Designing a minibinder against a RelE/ParE family toxin

The binder covers a mostly helical surface, edged by a strand, on a type II toxin-antitoxin system RelE/ParE family toxin from Bacteroidota. Two helices of the 88-residue binder and the loop between them meet a mixture of hydrophobic and charged side chains there. All structures and outcomes here are computed, and none has been confirmed by experiment.

Target sequence: MELKFTQYAIAHLVETVELTFSGATMKKREEVMDRVLEATRRLLEWPNAGQVETWMEGREHIYRRLVVGNFKVIYRVDGETIYITDIFDARQNPGRMKG

Starting binder: NEEEIEEELEEIARYLKRLLKLFDEMLSQEGLNIKQLKIFLRVMKKNFSKLRKLKKKKKPTEEEEEIAKKAENAIKILERIIEALEKQ

Here is the predicted structure of the unmutated complex.
Amino acid sequence: MELKFTQYAIAHLVETVELTFSGATMKKREEVMDRVLEATRRLLEWPNAGQVETWMEGREHIYRRLVVGNFKVIYRVDGETIYITDIFDARQNPGRMKG
Amino acid sequence: NEEEIEEELEEIARYLKRLLKLFDEMLSQEGLNIKQLKIFLRVMKKNFSKLRKLKKKKKPTEEEEEIAKKAENAIKILERIIEALEKQ
Repeated sequence: MELKFTQYAIAHLVETVELTFSGATMKKREEVMDRVLEATRRLLEWPNAGQVETWMEGREHIYRRLVVGNFKVIYRVDGETIYITDIFDARQNPGRMKG
Repeated sequence: NEEEIEEELEEIARYLKRLLKLFDEMLSQEGLNIKQLKIFLRVMKKNFSKLRKLKKKKKPTEEEEEIAKKAENAIKILERIIEALEKQ
């Protein structure tokens, strides 16, 4: 199993941390980023740990979601590769609640 | 105050080190996307500017100076890639 981040996911992650934590210490920003990235690494052992994203049903791929604090990590498993396709702050996307 | 500057310098250098790892990941991919690269460049420049200001007030450690040089090089690389993509 290998883990790949899309350019969009990386850009969205770093931009979100800058905006959401603009008043926080650099230590806090690093801790948040480390926690999110560590959660993604655990998918190498547990690729199906994330909950299926039901609002994305009917797409070519099955997408899953991990929750890490206030962040959601959107990914798909394709063969032996895990693609992290988005990372975003759930507080800025409140309408995406699915059981 | 001088101790506070030293701590801020250490913290910004550690954060830039994290950004440099993400920089490597972003560039390892085929089909570079100019919009995403510009977002990353903006974040890199903002944090590098903060490091440069702190370096004027307190001499960085050898490790912090190495991180600063890598960040400056990464910014230059991003600028050259974006410029090339804009000419297409």

Each variant mutates the binder and is compared with the parent sequence, the best design up to that point.

Problem: What does Q36H do in the binder's second helix?

Solution: It is predicted to be harmless, and the parent sequence stays. Histidine lies against target Gln7, Tyr8 and Ala11 just as glutamine does, so either polar side chain seems to fit.

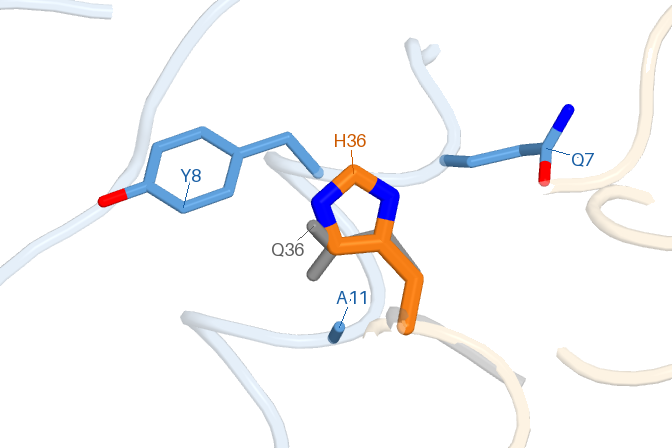
Q36H beside target Gln7, Tyr8 and Ala11, with the old side chain gray, the new one orange and target residues blue. The close-ups each come from a single predicted structure, whose polar contacts are dashed; the text goes by what most predictions agree on, which may be fewer bonds.

Problem: How do E25S and M26L fare together in the first helix?

Solution: The modelled interface deteriorates, and both are dropped. Binder Glu25 hydrogen-bonds to the backbone of target Phe5 and rests against Phe5 and Ile10, which the short serine hardly reaches. Binder Leu26 keeps methionine's contacts with target Gln7 and Ile10 but loses Ala11. Either loss could be responsible.

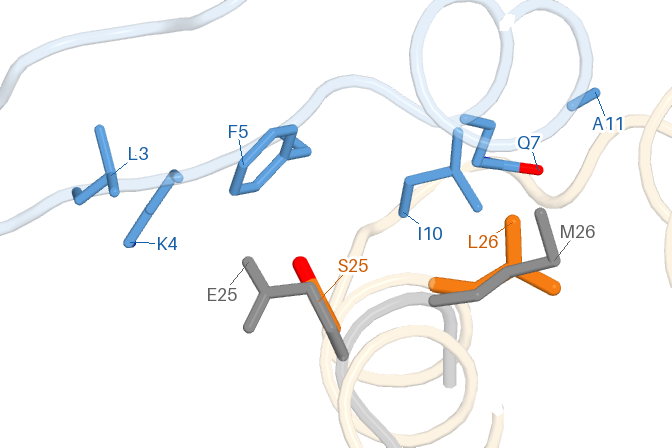
E25S and M26L near target Phe5, Gln7, Ile10 and Ala11.

Problem: What follows from pairing L32A in the loop with Q36M?

Solution: The variant scores below the parent sequence and is set aside. Binder residue 32 only grazes target Gln7 before and after, and methionine retains glutamine's partners, target Gln7, Tyr8 and Ala11. These contacts do not explain the decline.

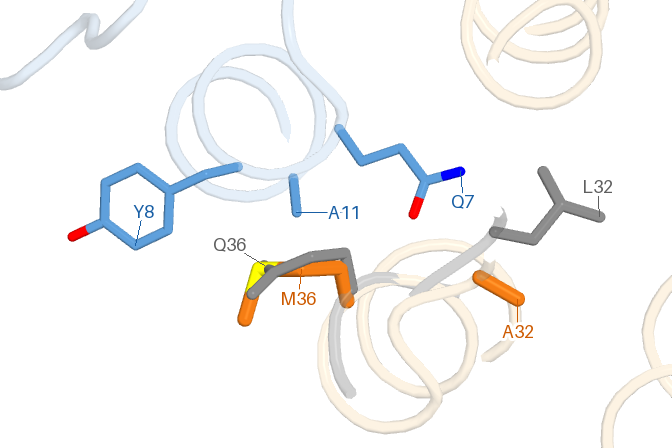
L32A and Q36M with target Gln7, Tyr8 and Ala11.

Problem: And L32V combined with R42I in the second helix?

Solution: This pair comes out far behind in the prediction and is discarded. Valine, like leucine, merely brushes target Gln7. Isoleucine gives up the salt bridge from binder Arg42 to target Glu15 and finds no lasting partner. That is the visible loss, but it need not be the cause.

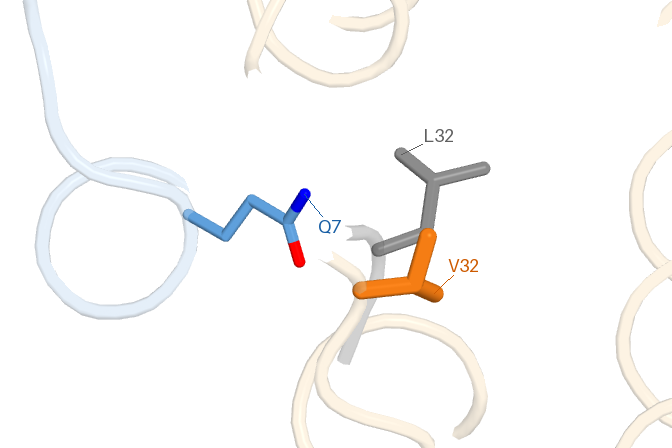
L32V next to target Gln7.

Problem: What happens with Q29E in the loop and L37P in the second helix?

Solution: The modelled interface deteriorates sharply, and neither is kept. Binder Gln29 normally hydrogen-bonds to the backbone of target Phe5 and Gln7, while binder Leu37 scarcely meets the target. The variant cannot be placed reliably, so its contacts are unknown. Glutamate lacks glutamine's hydrogen-bond donor and proline disrupts helices, making both plausible causes.

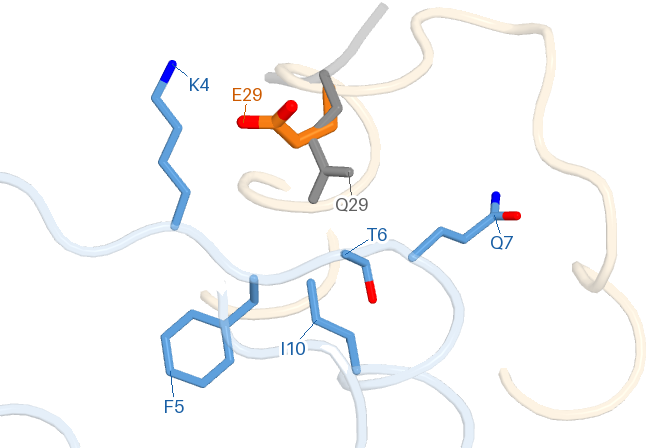
Q29E with target Phe5, Thr6 and Gln7.

Problem: What is the effect of K46S in the second helix?

Solution: The modelled interface improves, and this becomes the parent sequence. A salt bridge to target Glu18 becomes a hydrogen bond. Elsewhere, binder Arg18 replaces Arg14 in pairing with target Glu30, and binder Tyr15 loses its hydrogen bond to target Glu18. A small polar residue may suit this spot better than a long, flexible cation, though the contacts give no clear reason.

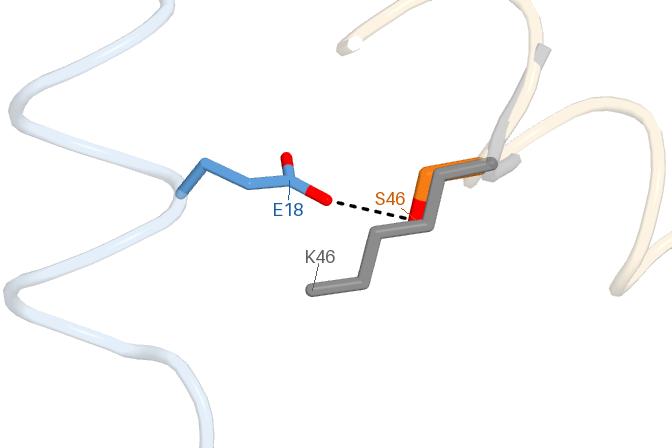
K46S beside target Glu18.

Problem: How does R42K compare?

Solution: It comes out level in the prediction and is not adopted. Lysine keeps the positive charge but does not sustain arginine's salt bridge to target Glu15, which suggests that the bridge contributes little.

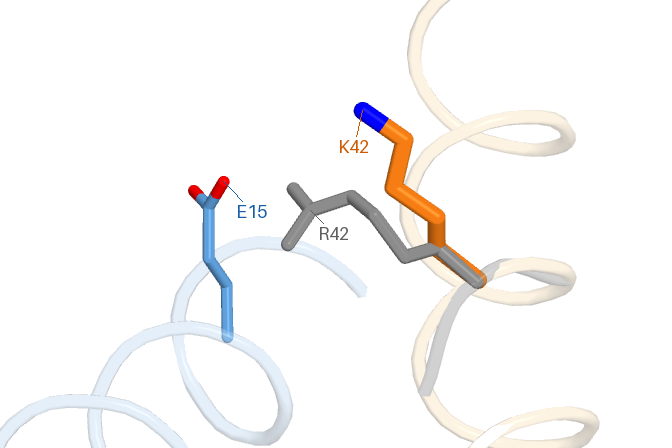
R42K near target Glu15.

Problem: What does Q29L do in the loop?

Solution: It is expected to reduce affinity greatly and is rejected. Leucine touches target Thr6 and Gln7 but cannot make glutamine's hydrogen bonds to the backbone of target Phe5 and Gln7. Since this mutation stands alone, it points to those bonds as an anchor that hydrophobic contact cannot replace.

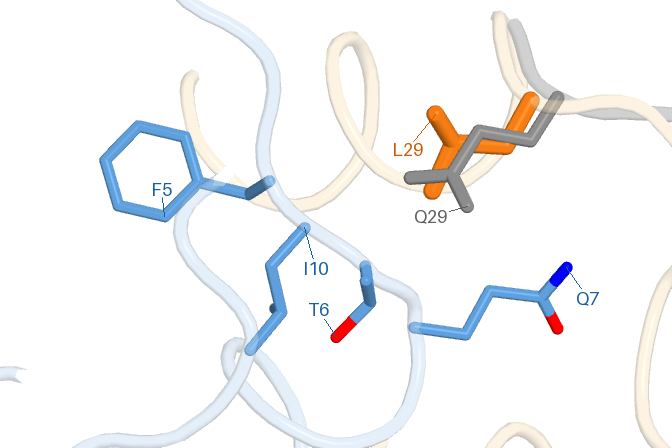
Q29L with target Phe5, Thr6, Gln7 and Ile10.

Problem: What comes of L9A in the first helix together with Q36H?

Solution: The pair is predicted to be harmful, so the parent sequence stands. Binder residue 9 has no persistent target contact in either form, and histidine still meets target Gln7, Tyr8 and Ala11. Q36H was neutral earlier, so suspicion falls on L9A, perhaps through the binder's own packing, but it is not tested alone.

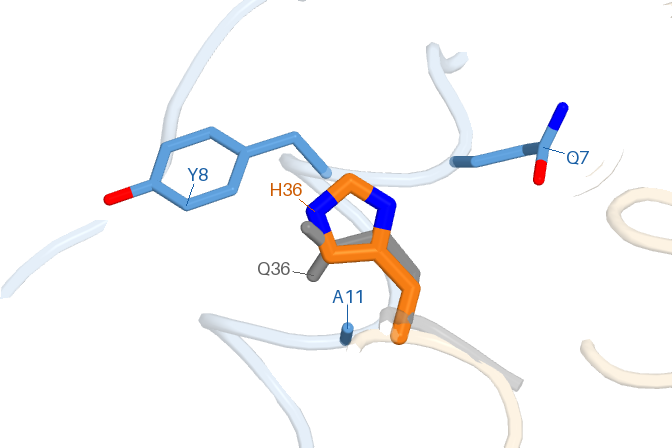
Q36H against target Gln7, Tyr8 and Ala11.

Problem: How do I12T and R18Q fare in the first helix?

Solution: They come out ahead in the prediction, and both are carried forward. Threonine keeps isoleucine's contact with target Met26. Binder Arg18 forms salt bridges with target Glu30 and Asp34 and also touches Met33 and Leu37. Glutamine instead hydrogen-bonds to the Glu30 backbone and lies against Glu30 and Met33. Binder Tyr15 also gains target Val17. The helix may sit better, but neither mutation can be credited separately.

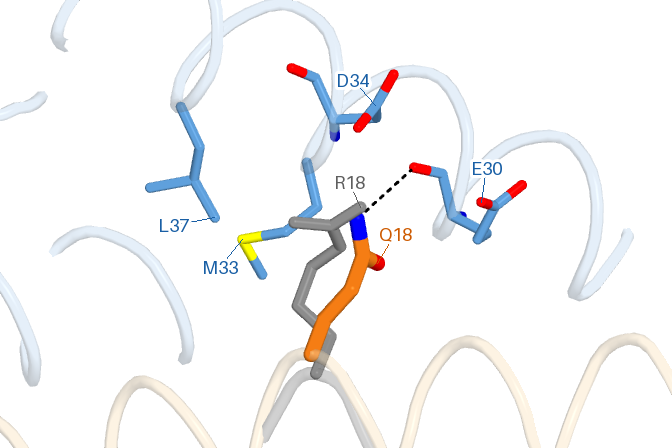
R18Q with target Glu30, Met33, Asp34 and Leu37.

Problem: What about E11S, also in the first helix?

Solution: It is expected to enhance affinity and joins the parent sequence. Serine stays against target Met26 and Lys27, although glutamate's hydrogen bond to the Lys27 backbone is gone. Binder Glu7 now forms a salt bridge with target Lys27, and binder Glu8 reaches target Met26. The smaller side chain plausibly lets these neighbours approach.

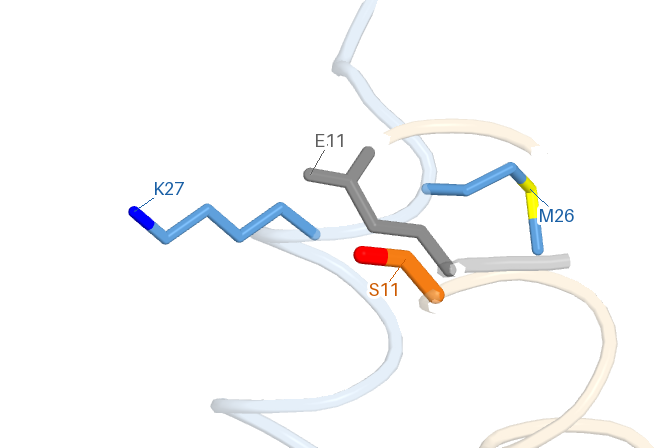
E11S beside target Met26 and Lys27.

Problem: What does R14K change in the first helix?

Solution: The modelled interface holds steady, and arginine stays. Both long, positive side chains lie against target Glu30 without a salt bridge, so they appear interchangeable.

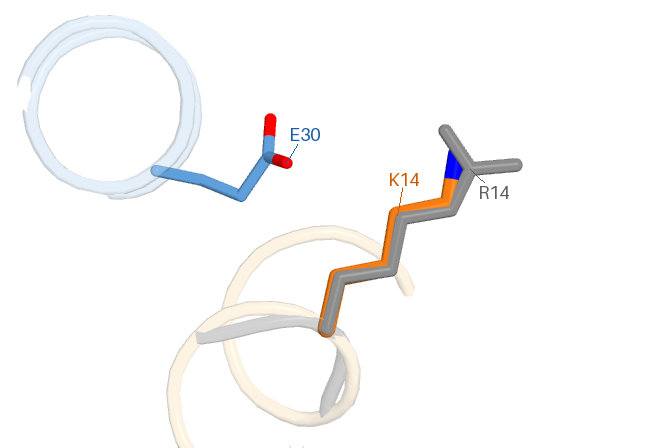
R14K next to target Glu30.

Problem: How does Q36H behave in the current parent sequence?

Solution: It scores about level and is not taken up. Histidine again reproduces glutamine's contacts with target Gln7, Tyr8 and Ala11.

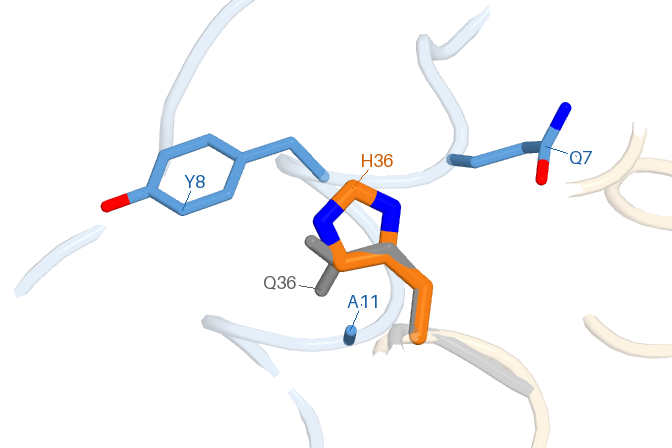
Q36H alongside target Gln7, Tyr8 and Ala11.

Problem: What results from K50Y in the second helix?

Solution: The prediction barely moves, so lysine remains. Tyrosine keeps the contact with target Met26 and removes a positive charge close to target Arg29. That repulsion is presumably weak.

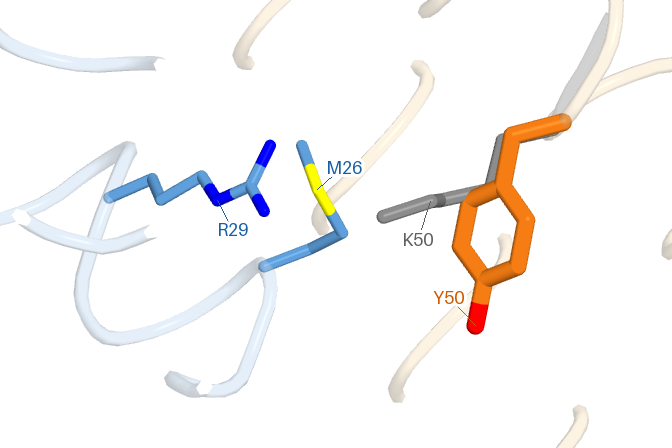
K50Y near target Met26 and Arg29.

Problem: What is the effect of E25Q?

Solution: It is predicted to be harmless, leaving the parent sequence unchanged. Glutamine keeps the backbone hydrogen bond and packing with target Phe5, though it loses target Ile10. Reach and hydrogen bonding seem to matter more here than charge.

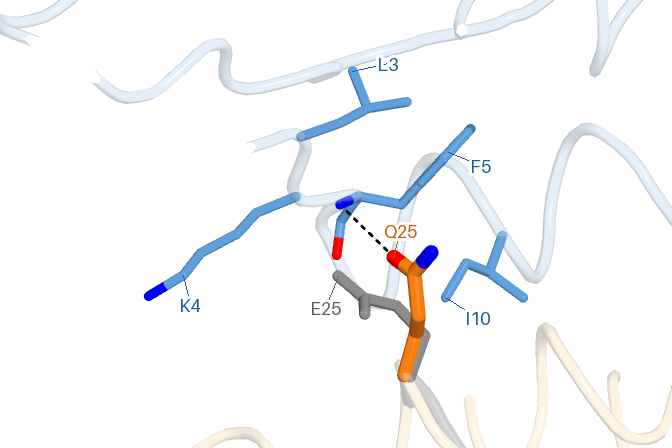
E25Q with target Leu3, Lys4, Phe5 and Ile10.

Problem: How does R42S fare?

Solution: Predicted affinity is about the same, and arginine is retained. Serine loses the salt bridge to target Glu15 and makes no stable replacement. With lysine also tolerated, loss of that bridge is an unlikely explanation for the steep decline with L32V and R42I. The loop mutation or isoleucine itself is more suspect.

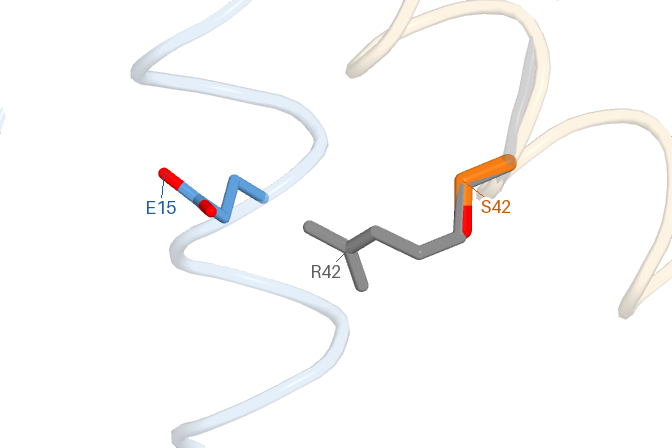
R42S near target Glu15.

Problem: What does L22I do in the first helix?

Solution: It scores far below the parent sequence and is dropped. Leucine rests on target Ile10, while isoleucine touches Ile10, Met33 and Leu37, and binder Tyr15 loses contact with target Glu30. More contacts need not mean a better fit. Isoleucine branches close to the backbone and may shift the helix, though the contacts do not establish this.

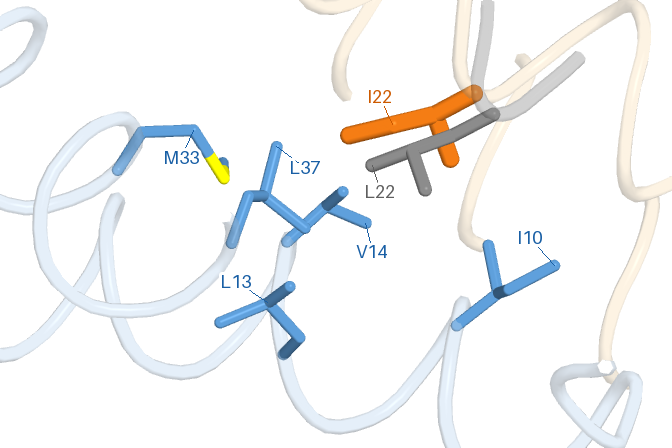
L22I among target Ile10, Leu13, Val14, Met33 and Leu37.

The best design carries E11S, I12T, R18Q and K46S. It comes out far ahead of the starting binder in the prediction, with a confidently modelled interface.

Final binder: NEEEIEEELESTARYLKQLLKLFDEMLSQEGLNIKQLKIFLRVMKSNFSKLRKLKKKKKPTEEEEEIAKKAENAIKILERIIEALEKQ

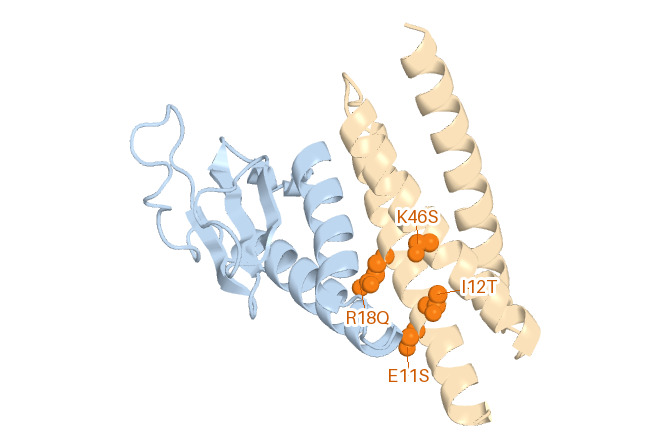
The final complex, with the target pale blue, the binder pale orange and side chains that differ from the start as orange spheres.

The predictions favor a binder that hydrogen-bonds to the target backbone at Phe5 and Gln7, using glutamine at binder position 29 and glutamate or glutamine at 25. They also favor leucine at 22, against target Ile10. Binder Tyr15, Leu19, Ile39, Phe40 and Val43 supply further packing, chiefly over target Ile10, Ala11, Val14, Met26 and Met33, although they are never mutated here.

Near the target's charged residues, the predictions favor modest polar side chains: serine at binder positions 11 and 46, and Thr12 with Gln18 as a pair. Positions 14, 36, 42 and 50 tolerate some substitutions, and several salt bridges appear dispensable. The mutations to avoid most clearly are Q29L and L22I. Shortening binder residue 25, replacing Leu9, Met26 or Leu32, and putting proline in the second helix also call for caution, though that evidence comes only from paired mutations.